Designing an antibody against a Sphingomonas MmcQ/YjbR family protein

The binder covers a surface of helices and loops where leucines and alanines lie among acidic side chains, next to a glycine-rich tail ending in arginine. This surface belongs to the target, an MmcQ/YjbR family DNA-binding protein from Sphingomonas. The binder is an antibody Fv, with chains VH and VL each numbered sequentially. None of these antibodies has been made or assayed, and all structures and binding effects are predictions.

Target: MTDVSPVLARVRAVALLLPDVEERTQDGHSFVVGDAAFVRVRDGENGAAVVQVLDDVHHWADVAIGADTDWTLVEDRIAHSWELAAPRDLLEAGGR

Starting design: VH: QVQLVQSGAEVKKPGASVKVSCKASGYTFTLFELHWVRQAPGQGLEWMGYIFPATGSTSYHQNFKDRVTMTRDTSISTAYMELSRLRSDDTAVYYCARASEGKIALFALDIWGQGTTVTVSS VL: DIVMSQSPSSLSASVGDRVTITCKSSQSIFLERLNKNLLAWYQQKPGKSPKLLIYWASNRASGVPDRFSGSGSGTDFTLTISSLQPEDFATYYCQQSYKPPTFGQGTKLEIK

A model of the two together, with the target as the first chain:
């Protein structure tokens, strides 16, 4: 069982390193680039944390979070989700 | 400490290929673009392209698009630039450089490797 | 490509002088989403890699002395060194990142 608060703190630390990211708390905890959400942290059943990111078809997908979570893989999923959500002008700046 | 350490100098013949490595330390490798910039002797800086290590996504300047390949190995925090079909005018110092983090210096190249001299001569 | 034109190509100055280097872009490099001009200045000493001095046209990078300042907007930008020191002998480059990055041709600063 993984509490939401430590998971959220770790997701926040990763997400805010990416360009033009803001945290939104009005409907739970989400992180947006431009006005598009790309990662969400929610309370799941029994209080377990749930992390959701966009997949390659722009659908929300759950990321498994537990005691033995490989956070390098989670960070890669968060970065990939940002790239899928980012506005065109951000993607093109710097040669993206 | 944040740093980029590149592989050593290379001497190549025309027509060969070169692969330069760039090992990152002191920061989260996958979350920052790595750019490659070269400088011919006595000349200015020329952007070659970038890789986003988290996804492996690349973008290459049109002058290099047919000859350059940028890759990475996230398990050892290392990026690679390979330039094929070398010509004498590819003689240059090749730099890797990190694009700055999101809230600070967005898209500026804030950390540079020490450079790798590639000499192409017959 | 966005062309970045620096002037002068070279100059000589004495310790203590105020030095101004200009950089013009062939189109605006102002990114409205961020309200920033995506211009950086780099210093490169002989045999060394470039060092970031200024980002977003006017923000000094960490560890850069107060004598370095940047200004400008849109297409016209300036790097100023308010009191030249012997260690400022270098070539200076501007760079835009609004599109795929391009660099100015450089300005070589020689100390008398």
């Amino acid at each position: 069982m993984t509490d939401v608060s430590p998971v959220l703190a770790r997701v926040r630390a990763v997400a805010l390193l990416l360009p033009d990211v803001e945290e939104r708390t009005q409907d739970g905890h989400s992180f947006v680039v431009g006005d598009a959400a790309f990662v969400r942290v929610r309370d799941g059943e029994n209080g377990a944390a749930v992390v959701q990111v966009l997949d390659d078809v722009h659908h929300w997908a759950d990321v498994a979070i537990g005691a033995d979570t490989d956070w390098t893989l989670v960070e890669d999923r968060i970065a990939h989700s940002w790239e899928l959500a980012a506005p065109r002008d951000l993607l093109e700046a710097g040669g993206r | 400490q944040v740093q980029l350490v590149q592989s050593g100098a290379e001497v190549k013949k025309p027509g060969a290929s070169v692969k330069v490595s760039c090992k990152a330390s002191g920061y989260t490798f996958t979350l920052f673009e790595l750019h490659w910039v070269r400088q011919a002797p006595g000349q200015g800086l020329e952007w070659m392209g970038y890789i986003f290590p988290a996804t492996g996504s690349t973008s290459y300047h049109q002058n290099f698009k047919d000859r350059v390949t940028m890759t990475r190995d996230t398990s050892i925090s290392t990026a690679y630039m390979e330039l094929s079909r070398l010509r004498s005018d590819d003689t240059a110092v090749y730099y890797c450089a990190r694009a700055s983090e999101g809230k600070i210096a967005l898209f500026a190249l804030d950390i540079w490797g020490q450079g790798t001299t590639v000499t192409v001569s017959s | 490509d966005i062309v970045m034109s620096q002037s002068p190509s070279s100059l000589s100055a004495s310790v203590g002088d105020r030095v101004t280097i200009t950089c013009k872009s062939s189109q605006s490099i102002f990114l409205e989403r961020l309200n920033k001009n995506l211009l950086a200045w780099y210093q490169q000493k002989p045999g060394k890699s470039p060092k970031l001095l200024i980002y977003w046209a006017s923000n000094r990078a960490s560890g850069v002395p107060d004598r370095f300042s940047g200004s400008g907007s849109g297409t016209d930008f300036t790097l100023t060194i308010s009191s030249l020191q012997p260690e400022d002998f270098a070539t200076y480059y501007c760079q835009q990142s609004y599109k795929p990055p391009t660099f100015g041709q450089g300005t070589k600063l020689e100390i008398k």

Each mutant is built on and compared with the working design, meaning the best so far.

What does VH Tyr50Glu + VH Ser59Gln + VL Pro101Ser do?

Result: The combination is predicted to be tolerated, without gain, and is not kept. VH Glu50 trades packing against target Arg96 for a hydrogen bond to its backbone. VH Gln59 rests on target Gly95 instead of hydrogen bonding to it, and VL Ser101 lets go of target Gly94. These changes along the tail may roughly cancel.

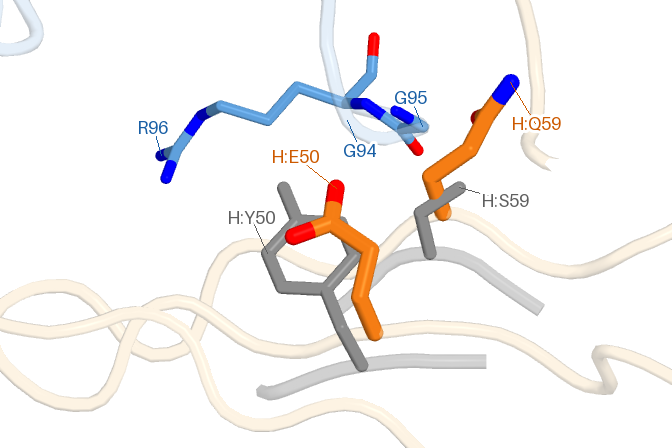
VH Tyr50Glu + VH Ser59Gln near target Gly94, Gly95 and Arg96, with old side chains gray, new ones orange and target residues blue. In every panel, a dashed line is a polar contact in that particular model; the text goes by what most predictions agree on, which may be fewer bonds.

How does VH Leu31Val + VH Ala54Tyr fare?

Result: The modelled interaction gets weaker. VH Leu31 had lain against target Val14 and Leu17, while VH Ala54 grazed target Asp76 and Ala79. The mutant cannot be placed reliably, so crowding by the tyrosine is only a possibility.

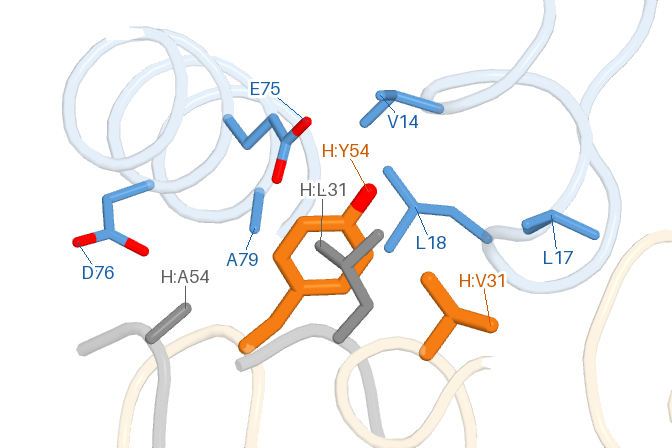
VH Leu31Val + VH Ala54Tyr near target Val14, Leu17, Asp76 and Ala79.

What follows from VL Arg33Val?

Result: This swap is computed to be unfavorable. The arginine had lain across target Pro87, Asp89 and Leu90 and formed a salt bridge with Asp89. The mutant's position is uncertain, but valine presumably lacks the reach and charge this site suits.

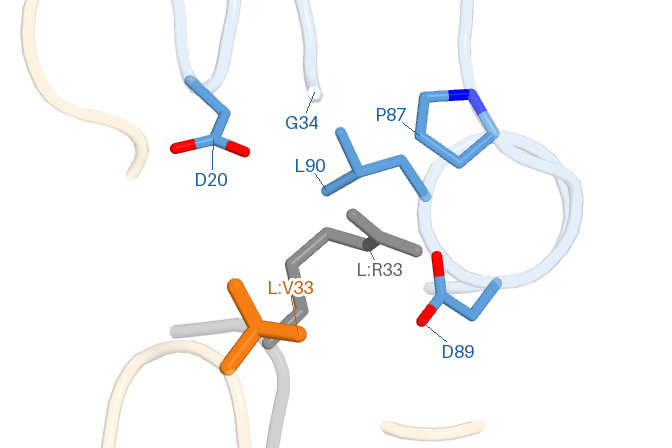
VL Arg33Val, overlaid on the earlier pose, near target Pro87, Asp89 and Leu90.

What about VH Thr55Tyr + VL Lys99Leu?

Result: Predicted binding is about the same, and the starting design stays. VH Tyr55 still meets target His80 but lacks threonine's hydrogen bond to Glu83, and VL position 99 remains marginal. VH Thr30 also loses its bond to target Asp76, and VH Trp47 its contact with target Gly95. The contacts do not show what offsets these losses.

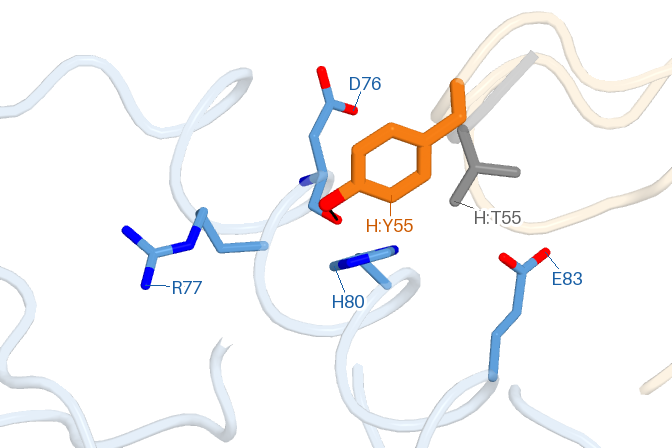
VH Thr55Tyr beside target His80 and Glu83.

What happens with VH Phe107Asp + VL Lys99Ser?

Result: The pair is predicted to be damaging, and no dependable structure emerges. VH Phe107 had covered target Leu90, Ala93 and Gly94, whereas VL Lys99 only brushed the tail. Placing a carboxylate on that nonpolar patch is a plausible cost, although neither swap is isolated.

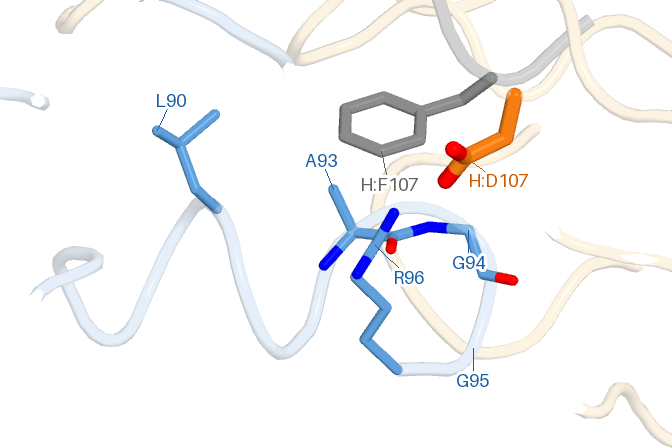
VH Phe107Asp, overlaid on the earlier pose, near target Leu90, Ala93 and Gly94.

How does VH Phe52Ile + VL Pro101Arg compare?

Result: It weakens the modelled interaction and leaves the binding geometry unresolved. VH Phe52 had rested on target Ala79, and VL Pro101 on target Gly94. Losing the aromatic ring, fitting a long arginine against the tail, or both could be responsible.

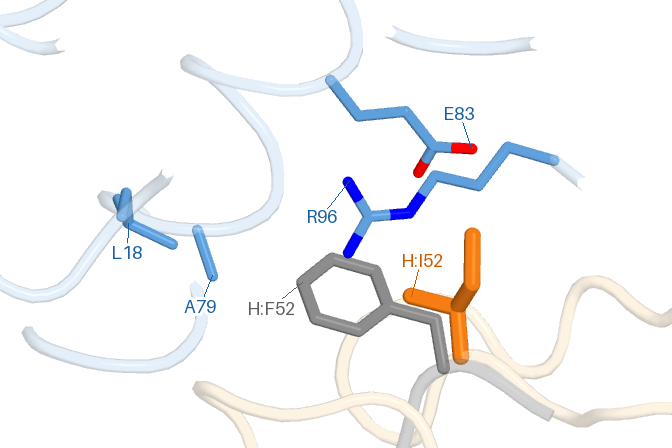
VH Phe52Ile near target Ala79 and Glu83.

What does VH Glu33Arg do?

Result: The modelled interaction gets stronger, and this mutant becomes the working design. Glutamate's salt bridge with target Arg96 gives way to a hydrogen bond from arginine to the backbone of target Ala93. VH Tyr50, VH Phe52 and VL Leu34 gain contacts with target Gly94, Glu83 and Leu90, respectively. Arginine may suit the carbonyl oxygens exposed where the target's helix ends.

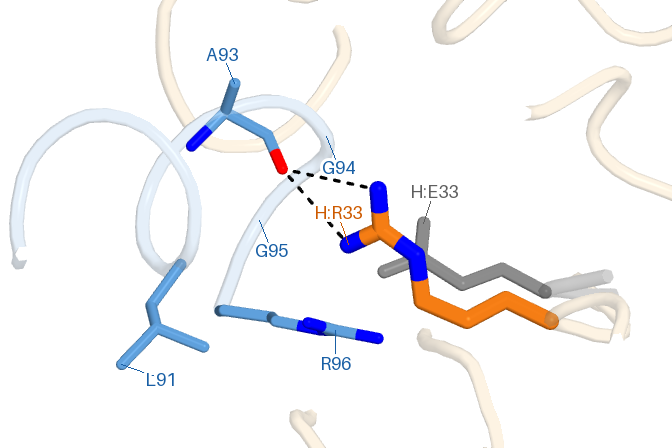
VH Glu33Arg beside target Leu91, Ala93 and Arg96.

What comes of VH Thr28His + VH Leu31Phe?

Result: The pair is computed to be neutral and is left behind. VH His28 hydrogen bonds to target Glu75, which threonine hardly reached. VH Phe31 keeps target Val14 and Leu17 and adds Leu18, Glu75 and Ala79. Why the broader contact brings no benefit is unclear.

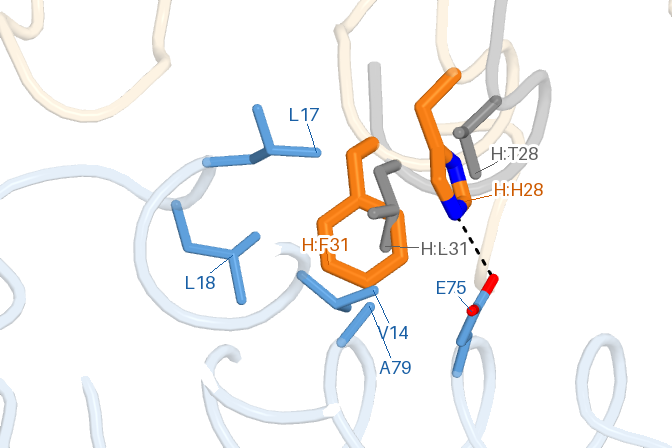
VH Thr28His + VH Leu31Phe near target Val14, Leu17, Leu18 and Glu75.

How does VL Arg33Leu fare?

Result: It is predicted to be severely damaging, with no trustworthy placement on the target. Leucine could in principle pack against target Pro87 and Leu90 as arginine did, but cannot pair with Asp89. Together with the valine mutant, this suggests that a nonpolar side chain is not enough here.

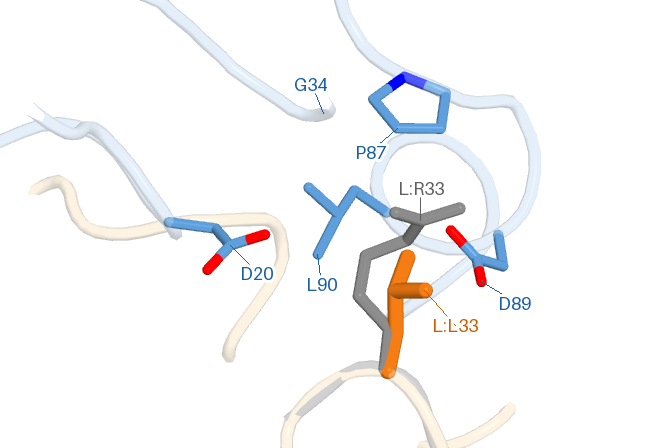
VL Arg33Leu, overlaid on the earlier pose, near target Pro87, Asp89 and Leu90.

What about VH Ala54His + VL Leu31Lys?

Result: The modelled interaction gets much weaker. VH Ala54 had sat just within reach of target Asp76 and Ala79, and VL Leu31 against target Asp89. Histidine may crowd the helix, and a lysine introduced near the aspartate does not rescue the pair. The complex is too uncertain to settle the cause.

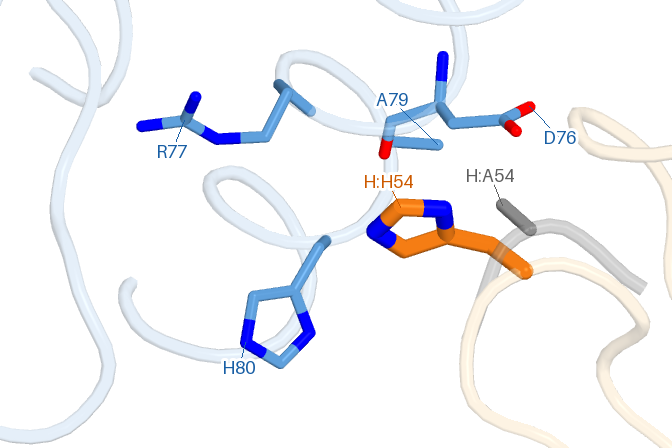
VH Ala54His near target Asp76, Ala79 and His80.

What happens with VH Ser57Leu + VL Leu34Pro?

Result: These swaps are computed to be highly unfavorable, and the arrangement of the complex is in doubt. Leucine cannot reproduce the hydrogen bond from VH Ser57 to target Glu83. Proline may distort the loop that held VL Leu34 against target Asp20 and Leu90. Either could account for the loss.

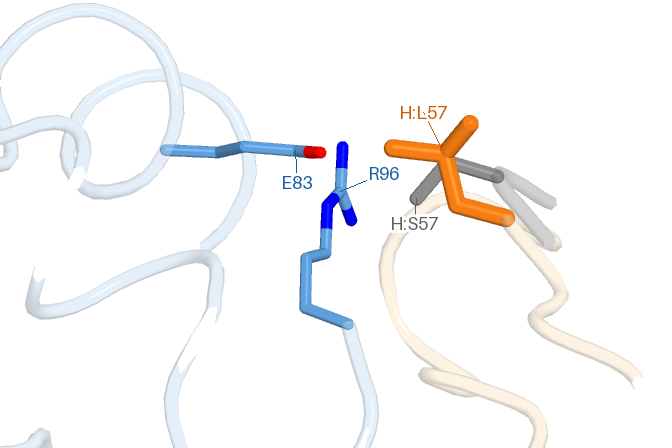
VH Ser57Leu near target Glu83 and Arg96.

How does VH Leu31Val + VH Glu101His + VH Phe107Ile compare?

Result: The trio is predicted to be tolerated but no better, so the working design stands. VH Val31 keeps target Leu17 and exchanges Val14 for Leu18. VH His101 loses glutamate's contact with target Pro19, and VH Ile107 loses the ring's contact with target Ala93. Tolerance of valine here hints that VH Ala54Tyr caused the earlier setback, though the backgrounds differ.

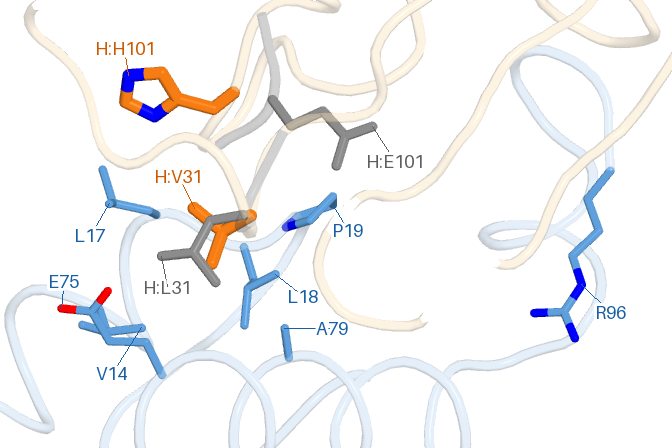
VH Leu31Val + VH Glu101His near target Val14, Leu17, Leu18 and Pro19.

What follows from VH Thr30Ser + VL Leu31Phe?

Result: The pair is predicted to be advantageous and is carried forward. VL Phe31 extends leucine's contact with target Asp89 to Leu90 and Ala93, while VH Ser30, like threonine, only skims target Glu75 and Asp76. Elsewhere, gains include a salt bridge from VH Lys103 to target Glu22, while VL Leu34 leaves target Asp20 and Leu90. The ring's wider coverage may help, but its share cannot be separated.

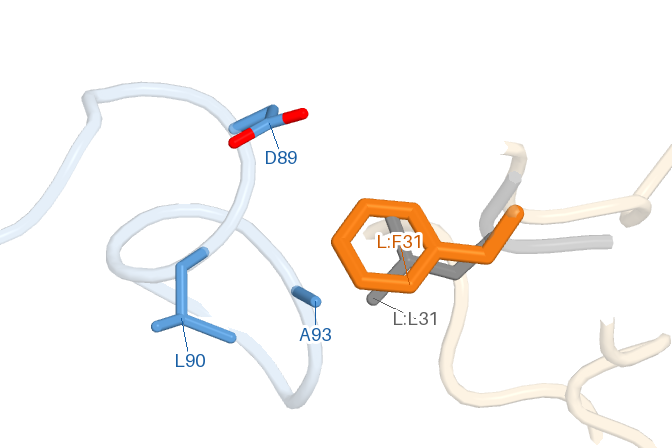
VL Leu31Phe beside target Asp89, Leu90 and Ala93.

What does VH Phe52Gly do?

Result: The change is computed to be unfavorable. Glycine gives up the ring's packing against target Ala79 and Glu83, and the VH Lys103 salt bridge disappears. VH Thr28 and VH Leu31 pick up contacts, apparently too little to replace a large side chain lying on the helix.

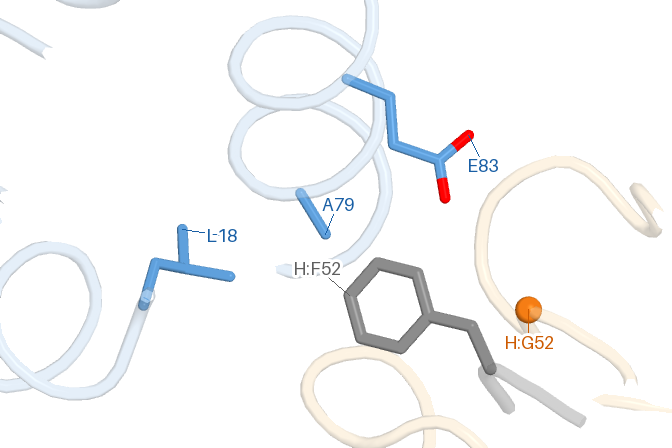
VH Phe52Gly near target Leu18, Ala79 and Glu83.

What comes of VH Phe107Leu + VL Arg33Asn?

Result: The modelled interaction becomes far weaker, with no reliable structure. VH Phe107 had touched target Ala93, and VL Arg33 had paired with target Asp89. Short, neutral asparagine is the likelier culprit, since other replacements of that arginine hurt on their own and a mutant with VH Ile107 is tolerated.

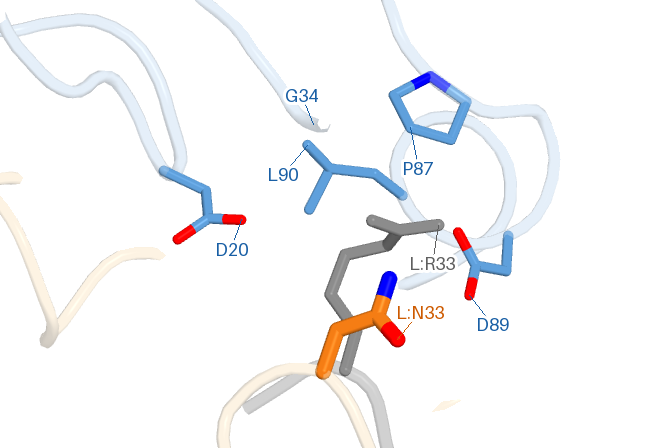
VL Arg33Asn, overlaid on the earlier pose, near target Pro87, Asp89 and Leu90.

How does VH Glu101Gln + VL Pro100Ser fare?

Result: The combination is computed to be favorable, and both swaps are kept. VH Gln101 retains the contact with target Pro19 while shedding a negative charge, which may suit this acidic surface. VL Ser100 touches target Gly95 less than proline did, but neighboring VL Lys99 gains a backbone hydrogen bond to it, perhaps because the loop is freer. VH Arg33 adds a bond to the backbone of target Leu91, while the VH Lys103 salt bridge is lost.

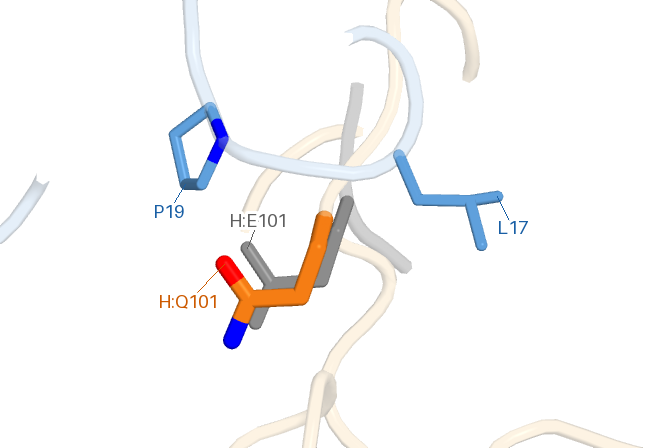
VH Glu101Gln beside target Leu17 and Pro19.

What happens with VH Thr28Arg + VH Gly56Asp + VL Phe31Leu?

Result: The modelled interaction grows stronger, and all three swaps are adopted. VH Arg28 turns a glancing contact with target Glu75 into a salt bridge, while VH position 56 still has no steady partner. Restored VL Leu31 touches only target Asp89, and VL Leu34 regains target Asp20 and Leu90. The new charge pair is a plausible contributor, but is not tested alone.

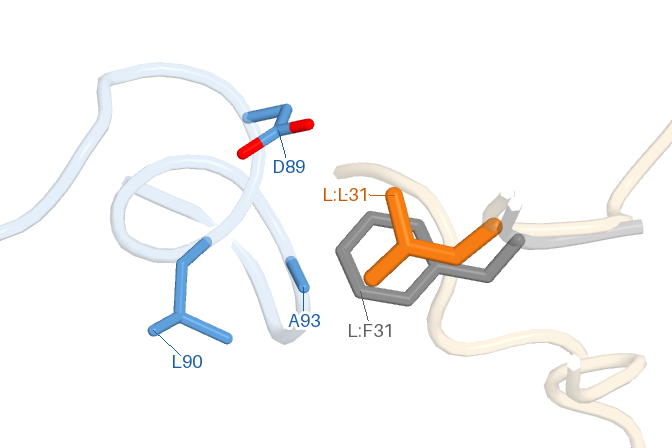
VL Phe31Leu beside target Asp89, Leu90 and Ala93.

This mutant is the best overall, with a modelled interaction far stronger than at the start and a confidently predicted interface. It carries VH Thr28Arg + Thr30Ser + Glu33Arg + Gly56Asp + Glu101Gln, and VL Pro100Ser.

Final design: VH: QVQLVQSGAEVKKPGASVKVSCKASGYRFSLFRLHWVRQAPGQGLEWMGYIFPATDSTSYHQNFKDRVTMTRDTSISTAYMELSRLRSDDTAVYYCARASQGKIALFALDIWGQGTTVTVSS VL: DIVMSQSPSSLSASVGDRVTITCKSSQSIFLERLNKNLLAWYQQKPGKSPKLLIYWASNRASGVPDRFSGSGSGTDFTLTISSLQPEDFATYYCQQSYKSPTFGQGTKLEIK

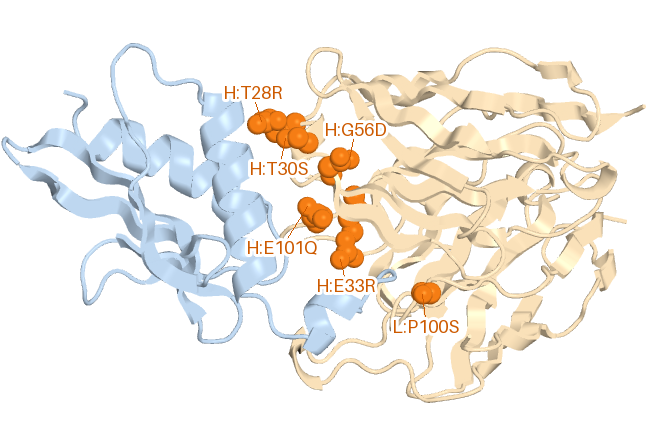
The final complex, with the target pale blue, the binder pale orange and side chains that differ from the start as orange spheres.

What does this target want from a binder? The predictions most clearly favor arginine at VL 33, pairing with target Asp89, and at VH 33, bonding to the backbone of target Leu91 and Ala93. They also favor phenylalanine at VH 52 against target Ala79 and Glu83. VH Arg28, VH Ser30, VH Asp56, VH Gln101 and VL Ser100 have support only in combination.

Around these, the favored model has small hydroxyl side chains at VH 55 and 57 bonding to target Glu83, and nonpolar ones at VH 31, VH 107, VL 31 and VL 34, with some latitude in size at the first three. Extra contact alone does not ensure a predicted gain.

The predictions argue against removing the charge at VL 33 or the ring at VH 52. On the less certain evidence of paired swaps, they also disfavor bulk at VH 54, leucine at VH 57, aspartate at VH 107, lysine at VL 31, proline at VL 34 and arginine at VL 101.